Engineer: The target is an EthD family reductase from Actinomycetes: MTGGVLIVESSPSSDRDTPAYHDWYQNTHIPEMLQIPGFVSARRLESLDGDTFLVIYEIEGDLEKAKAALGEAQSSGRLSRPEGVRLDPPPKVRYLRQLGG

The starting binder is: QRYVIFSASKGVFYVLGAKSIIVSNGYVDYPEIIAPEKDIDKVIDYLKSKGEKEVRIVFVTLDDKIIERVKKVFEDAGFKVQIGWYSI

The two are predicted to dock like this:
């Protein structure tokens, strides 16, 4: 079994935008992300101080193929306009492969 | 088919082709060209040289003033512009 995770750390653009950021992430963005080949589930997490947020996407199969599929979704216009998220700087993103056993 | 990423925080256009990969922080691996924002005319000339008449521009920003400004430059150059969004 291959696979791993995509970890995305992001913040709302302001305290005022926080409700829209969470609503967009939960109700629009994650459902769209889970339509992308290889992305099978997502967990949303909040830092203990409440200032930053993390999404962990579980990826099944080849991570390079999942990464390419996400890029294609972004470039093809299939992902909706984000709301309330800080893009300057952009979210911090890491792909991590499952270590074998 | 080619499309464009505009990174507002970097002030840079990336033109993407078949081998290009969108990476974290709005960076692109293996772009066909990279140009600073002041060289937008070079981006336009490049796309015209490849026969493109439509362009999708993926914006790494939610600043509508920036989006409208960039979109208008491409429209005035004769492109049909489609807006894409950087979300992850």
């Amino acid at each position: 079994m291959t696979g791993g995770v995509l970890i995305v750390e992001s913040s709302p653009s302001s305290d005022r935008d926080t409700p829209a950021y969470h609503d967009w992430y939960q109700n629009t963005h994650i459902p769209e992300m889970l339509q992308i080949p290889g992305f099978v589930s997502a967990r949303r997490l909040e830092s203990l101080d409440g200032d930053t947020f993390l999404v962990i996407y579980e990826i099944e199969g080849d991570l390079e193929k999942a990464k390419a599929a996400l890029g294609e979704a972004q470039s093809s216009g299939r992902l909706s306009r984000p709301e309330g998220v800080r893009l300057d700087p952009p979210p911090k993103v890491r792909y991590l492969r499952q270590l074998g056993g | 088919q080619r499309y464009v990423i505009f990174s507002a925080s970097k002030g840079v256009f990336y033109v993407l082709g078949a081998k290009s990969i969108i990476v974290s922080n709005g960076y692109v691996d293996y772009p066909e060209i990279i140009a600073p924002e002041k060289d937008i005319d070079k981006v336009i000339d490049y796309l015209k040289s490849k026969g493109e008449k439509e362009v999708r521009i993926v914006f790494v920003t939610l600043d509508d003033k920036i989006i409208e400004r960039v979109k208008k430059v491409f429209e005035d150059a004769g492109f049909k512009v489609q807006i894409g969004w950087y979300s992850i």

Analyst: All structures and binding effects here come from computed models of the complex, not from measurements.

Engineer: True or false: changing binder tyrosine 86 to leucine strengthens predicted binding.

Analyst: False; it weakens, so the starting design remains the baseline. Leu86 still meets target Gln74 and adds a backbone hydrogen bond there, but other binder residues lose contacts with target Tyr25, Gly71 and Val93, which may outweigh that gain.

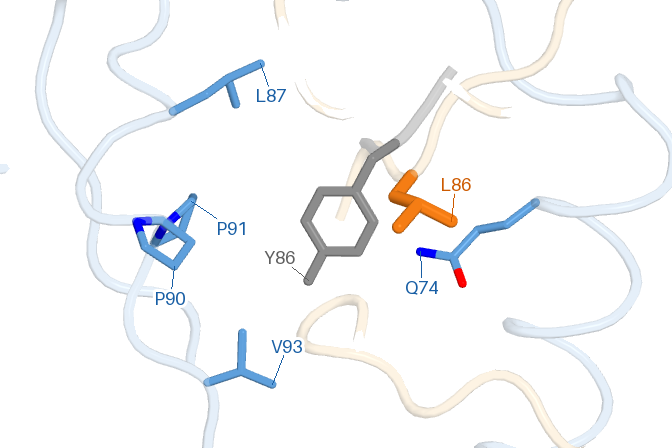
Tyrosine 86 (gray) to leucine (orange), with target Gln74, Pro91 and Val93 in blue. These views use one predicted model apiece and draw its polar contacts as dashes; the text follows the consensus of the predictions, so the two can differ.

Engineer: How's binding affected by valine 23 to isoleucine?

Analyst: It isn't, really, in the prediction, so the baseline stays. This strand position goes from no steady contact to merely grazing target Lys67.

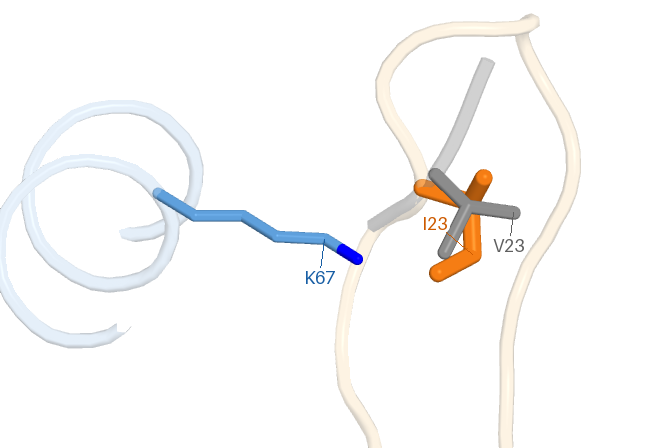
Valine 23 to isoleucine, near target Lys67.

Engineer: Describe the change in predicted affinity from valine 60 to aspartate.

Analyst: It falls. Val60, on a strand, brushes target Leu87 and Pro90. Aspartate sits against target Asp88, where the two negative charges probably repel.

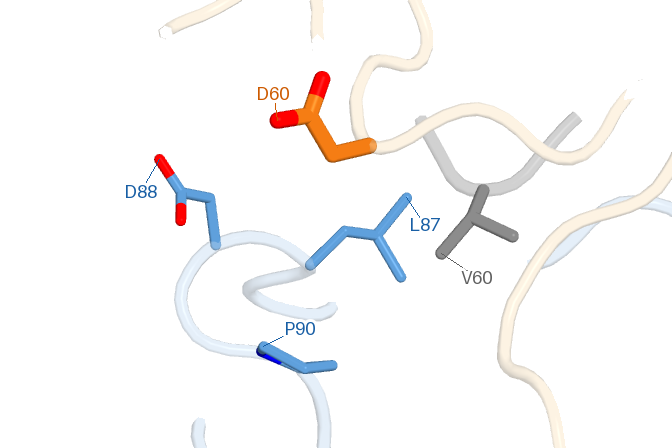
Valine 60 to aspartate, with target Leu87, Asp88 and Pro90.

Engineer: Does the variant with asparagine 25 to arginine, valine 58 to alanine and isoleucine 88 to lysine show enhanced affinity over the baseline?

Analyst: No, predicted affinity is greatly diminished, and the binder cannot be placed reliably. Asn25 and Val58 make only glancing contacts in the baseline, but Ile88, at the binder's end, nestles among target Leu6, Val8, Leu70, Pro91 and Val93. A charge in that nonpolar pocket is the likeliest problem, though it isn't isolated.

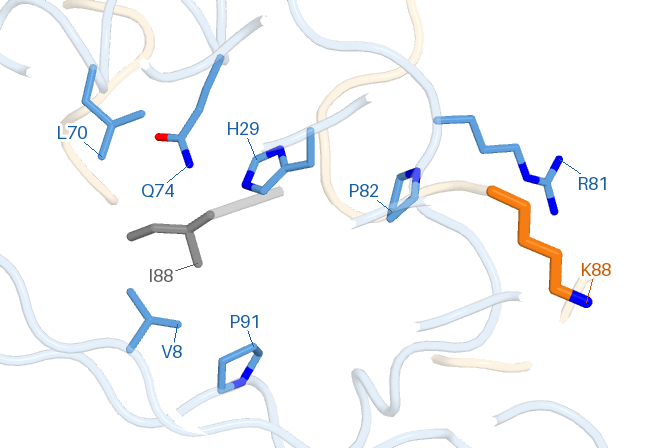
Isoleucine 88 to lysine, overlaid on the baseline pose, with target Val8, Leu70 and Pro91.

Engineer: Pick the word for binding with valine 60 to leucine: stronger or weaker?

Analyst: Weaker, as modelled. Leucine only skims target Leu87 and Asp88. Binder Ser9 gains a hydrogen bond to that aspartate, but packing on target Gly71 and Ser80 is lost, perhaps because the longer side chain nudges the fit.

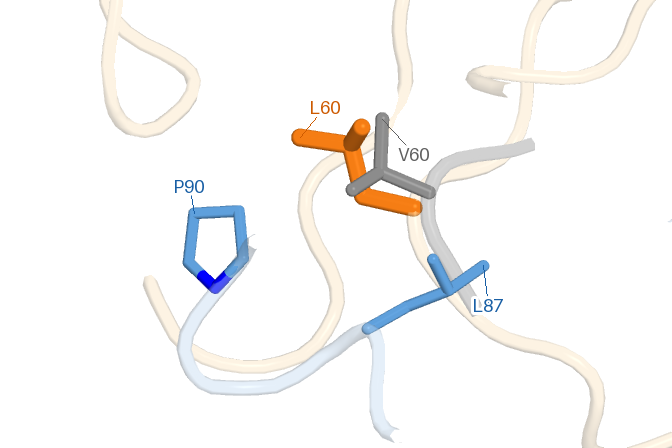
Valine 60 to leucine, with target Leu87 and Pro90.

Engineer: True or false: combining isoleucine 22 to valine, leucine 62 to valine and aspartate 64 to phenylalanine strengthens binding.

Analyst: False; predicted binding is far weaker, with no trustworthy arrangement. In the baseline, Ile22 rests on target Gly71 and Gln74, loop residue Leu62 on target Arg81 and Pro82, and helix residue Asp64 forms a salt bridge with that arginine. Phenylalanine cannot supply the bridge, but any of the three could contribute.

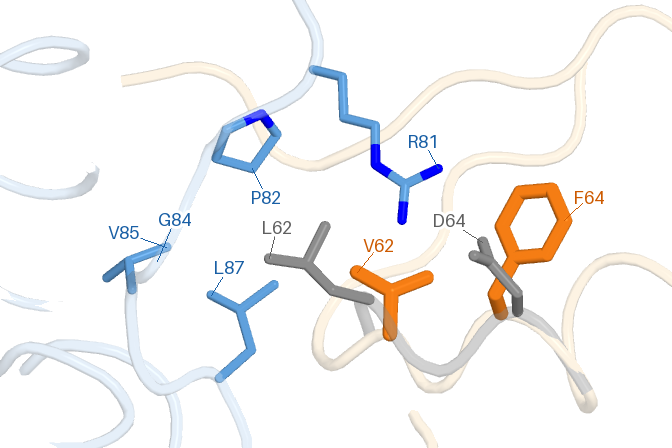
Leucine 62 to valine and aspartate 64 to phenylalanine, overlaid on the baseline pose, with target Arg81 and Pro82.

Engineer: How's binding affected by valine 60 to leucine, aspartate 64 to glutamate and serine 87 to asparagine?

Analyst: Negatively, by prediction. Glu64 keeps the charge but loses the salt bridge to target Arg81. Asn87 stays against target Trp24 and Pro82, trading a hydrogen bond with target Gln74 for one with Ser80. Leu60 is already unfavorable alone, so the others' effects are unclear.

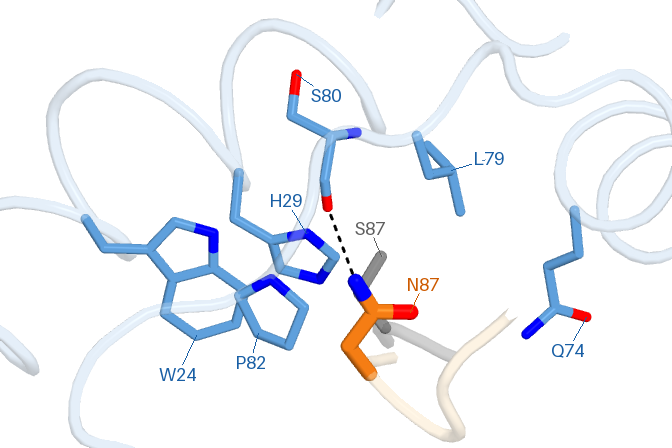
Serine 87 to asparagine, with target Trp24, His29, Ser80 and Pro82.

Engineer: Describe the change in predicted affinity from isoleucine 22 to lysine, asparagine 25 to methionine and isoleucine 88 to threonine.

Analyst: It falls. Lys22 leaves target Gly71 and Gln74, and Met25 has no steady partner. The smaller, polar Thr88 packs against only Val8 and Val93 in the target pocket, so lost packing plausibly contributes.

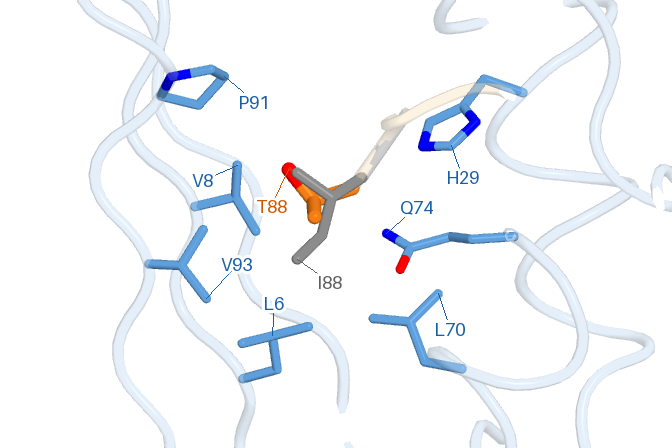
Isoleucine 88 to threonine, with target Val8, His29 and Val93.

Engineer: Does the variant with isoleucine 22 to leucine, arginine 56 to lysine and leucine 62 to phenylalanine show enhanced affinity?

Analyst: No, it is sharply diminished in the prediction. Leu22 only grazes target Gln74, and Lys56 lacks arginine's hydrogen bond to the target Ser75 backbone. Yet Phe62 keeps leucine's contacts and adds target Leu87, so the contacts only partly explain such a drop.

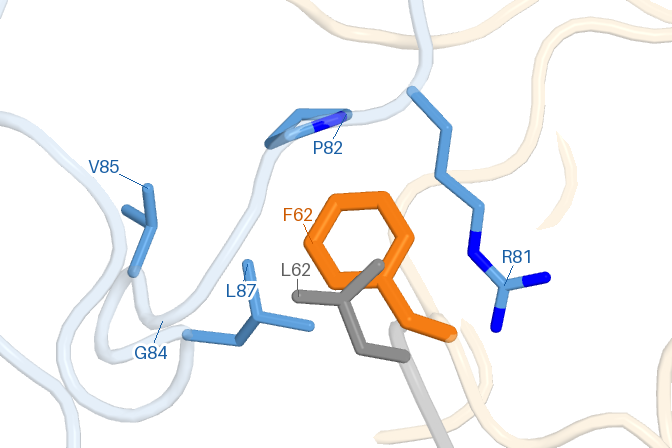
Leucine 62 to phenylalanine, with target Arg81, Pro82 and Leu87.

Engineer: Stronger or weaker with isoleucine 22 to serine, asparagine 25 to leucine and isoleucine 88 to glutamate?

Analyst: Much weaker, as computed, and the binder shifts. Neither Ser22 nor Leu25 holds a contact, while Glu88 loses target Leu6, Val8 and Pro91. The pocket probably disfavors either charge, though the substitutions can't be separated.

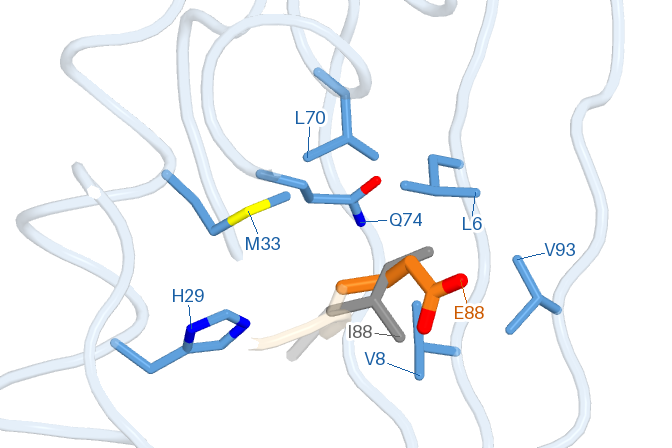
Isoleucine 88 to glutamate, with target Leu6, Val8, Leu70 and Val93.

Engineer: True or false: tryptophan 85 to aspartate strengthens binding.

Analyst: False; predicted binding gets far weaker, and no dependable complex emerges. Trp85, on the last strand, lies across target Ser80, Arg81 and Pro82. A small acid presumably cannot replace that broad ring, even near an arginine.

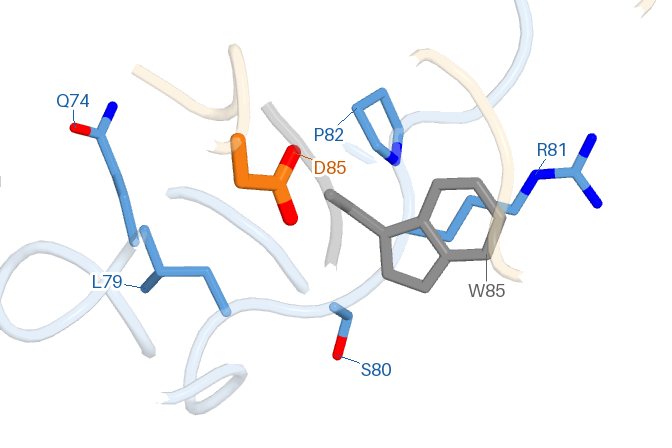
Tryptophan 85 to aspartate, with target Ser80, Arg81 and Pro82.

Engineer: How's binding affected by isoleucine 22 to phenylalanine?

Analyst: Positively, in the prediction, and this variant becomes the baseline. The strand residue still meets Gly71 and Gln74 on a target helix. With no new partners to explain the gain, one inference is that a flat ring better covers the surface glycine leaves open.

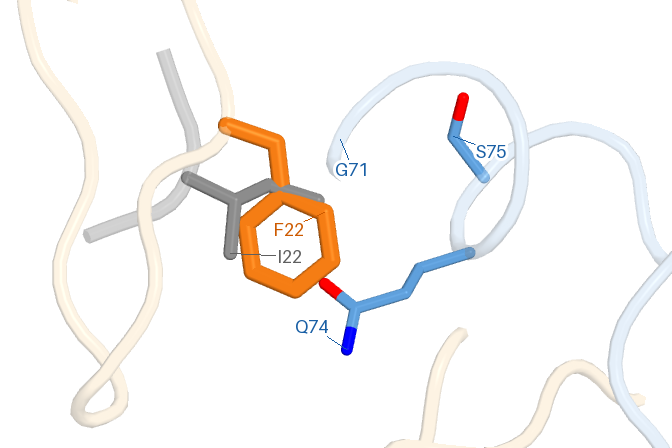
Isoleucine 22 to phenylalanine, with target Gly71, Gln74 and Ser75.

Engineer: Describe the change in predicted affinity from tyrosine 27 to glutamate.

Analyst: It holds steady, and the baseline keeps tyrosine. Neither side chain at this strand position consistently reaches the target.

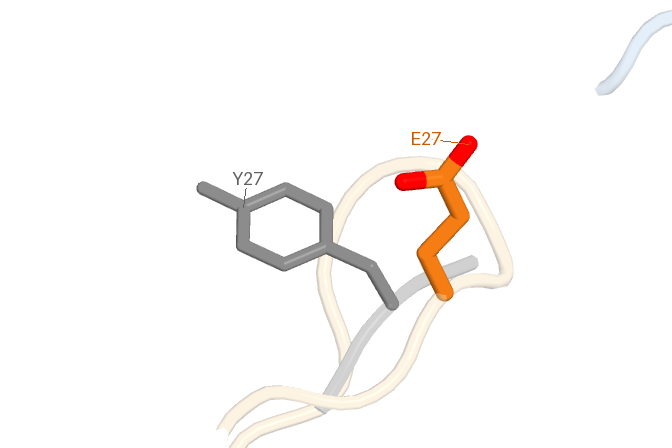
Tyrosine 27 to glutamate, with no target residue close enough to draw.

Engineer: Does the serine 9 to proline variant show enhanced affinity over the baseline?

Analyst: No, predicted affinity is comparable, so the baseline stands. This loop position lets go of target Asp88 and the binder shifts. Binder Arg56 gains a salt bridge to target Glu72, while Tyr3 and Tyr86 of the binder lose packing, perhaps an even trade.

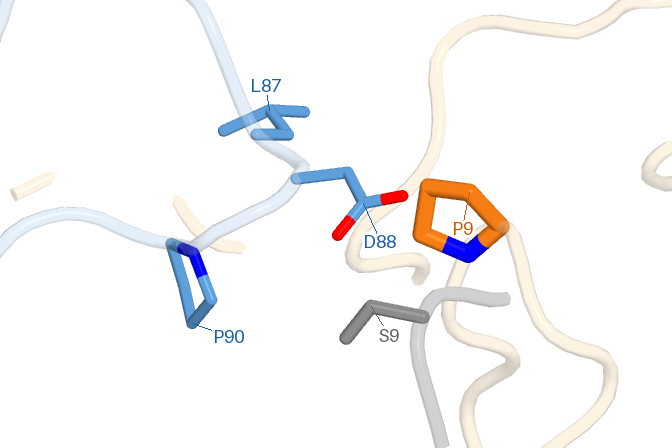
Serine 9 to proline, with target Leu87, Asp88 and Pro90.

Engineer: Stronger or weaker with aspartate 64 to tyrosine, tryptophan 85 to glutamine and isoleucine 88 to leucine?

Analyst: Far weaker by prediction, with the binder's placement uncertain. The salt bridge to target Arg81, the ring over target Pro82 and the pocket-filling side chain all change together, so none can be singled out.

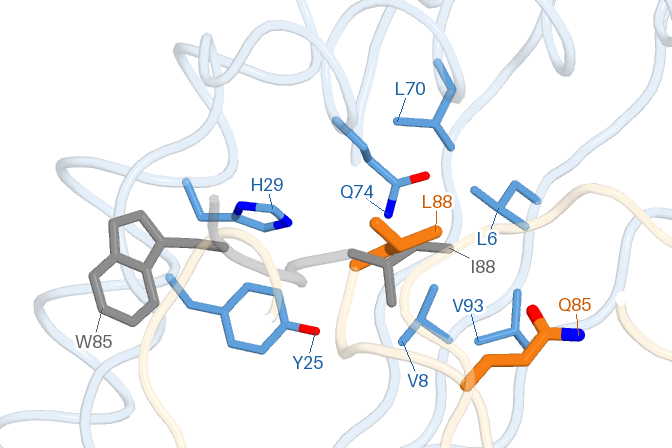
Isoleucine 88 to leucine and tryptophan 85 to glutamine, with target Val8, Leu70 and Gln74.

Engineer: True or false: combining phenylalanine 22 to leucine, asparagine 25 to methionine and leucine 62 to glycine strengthens binding.

Analyst: False; modelled binding weakens. Leu22 gives up target Gly71 and Gln74, and Met25 only brushes the latter. Gly62 retains the backbone hydrogen bond to target Arg81 but no longer packs against it, Pro82 or Leu87. Both packing losses may matter.

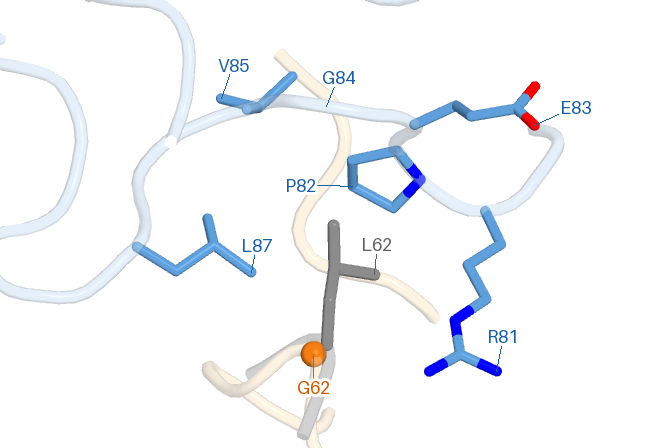
Leucine 62 to glycine, with target Arg81, Pro82 and Leu87.

Engineer: How's binding affected by serine 7 to methionine, serine 9 to proline and valine 73 to alanine?

Analyst: Positively, as predicted, and all three enter the baseline. Met7 on a strand and Ala73 in a helix make no steady target contact, and Pro9 meets target Asp88 as serine does. Binder Ser24 gains a hydrogen bond to the target Val93 backbone, and binder Arg56 a salt bridge to target Glu72. Proline alone gives that bridge without benefit, so the other substitutions may help indirectly, through how the binder sits.

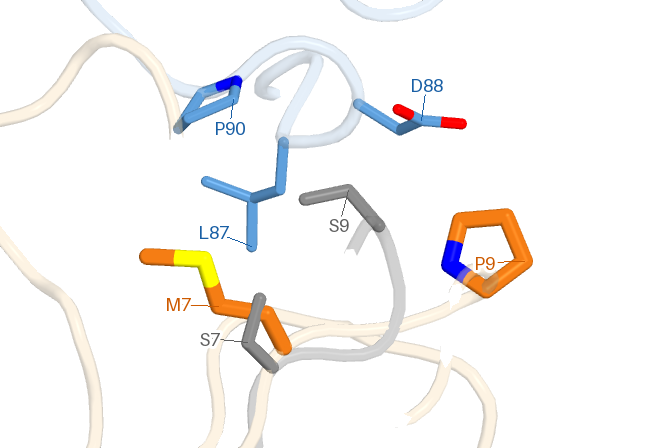
Serine 9 to proline and serine 7 to methionine, with target Leu87, Asp88 and Pro90.

Engineer: Describe the change in predicted affinity from tyrosine 3 to phenylalanine, valine 58 to alanine and glycine 84 to aspartate.

Analyst: It falls steeply, leaving no reliable docking. In the baseline, all three strand positions face the target helix around Ser75. Alanine may remove packing and aspartate may crowd the helix, but their shares, and that of the lost hydroxyl, are unknown.

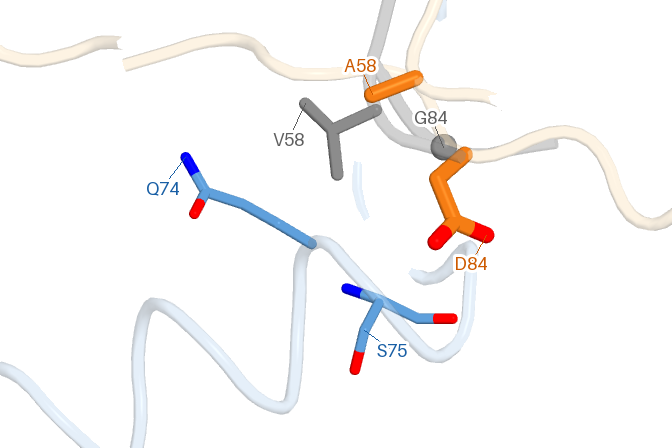
Glycine 84 to aspartate and valine 58 to alanine, with target Gln74 and Ser75.

Engineer: Which design comes out best?

Analyst: The one combining isoleucine 22 to phenylalanine, serine 7 to methionine, serine 9 to proline and valine 73 to alanine. It is predicted to bind far better than the start, with a confidently modelled interface: QRYVIFMAPKGVFYVLGAKSIFVSNGYVDYPEIIAPEKDIDKVIDYLKSKGEKEVRIVFVTLDDKIIERVKKAFEDAGFKVQIGWYSI

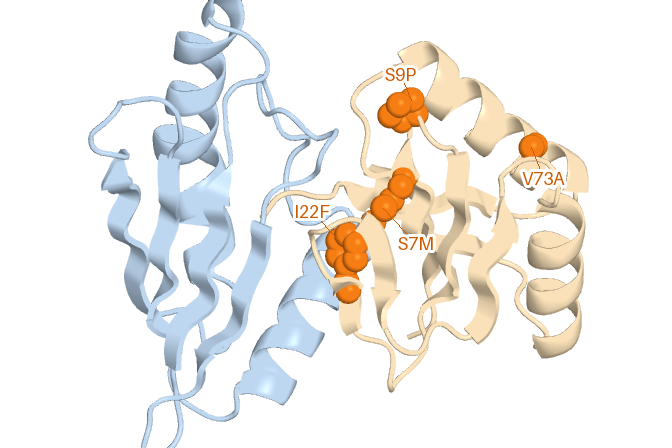
The final complex, with the target pale blue, the binder pale orange and the substituted side chains as orange spheres.

Engineer: What does this target want from a binder?

Analyst: The predictions favor a nonpolar isoleucine at binder position 88, filling the target pocket around Leu6, Val8 and Leu70 while its backbone hydrogen-bonds to target His29 and Tyr57. Along the target loop at Arg81 and Pro82, they favor the binder's broad Trp85, nonpolar Leu62 and salt-bridging Asp64. Against the target helix, they favor an aromatic ring at binder position 22, with Tyr3 and Val58 packing nearby and Arg56 pairing with target Glu72. Single substitutions support Phe22, Trp85, Tyr86 and Val60; the case for the rest comes from contacts and combined changes.

They argue against an acid beside target Asp88, polar or charged side chains in the pocket, and shrinking the residues that cover the target's loop and helix.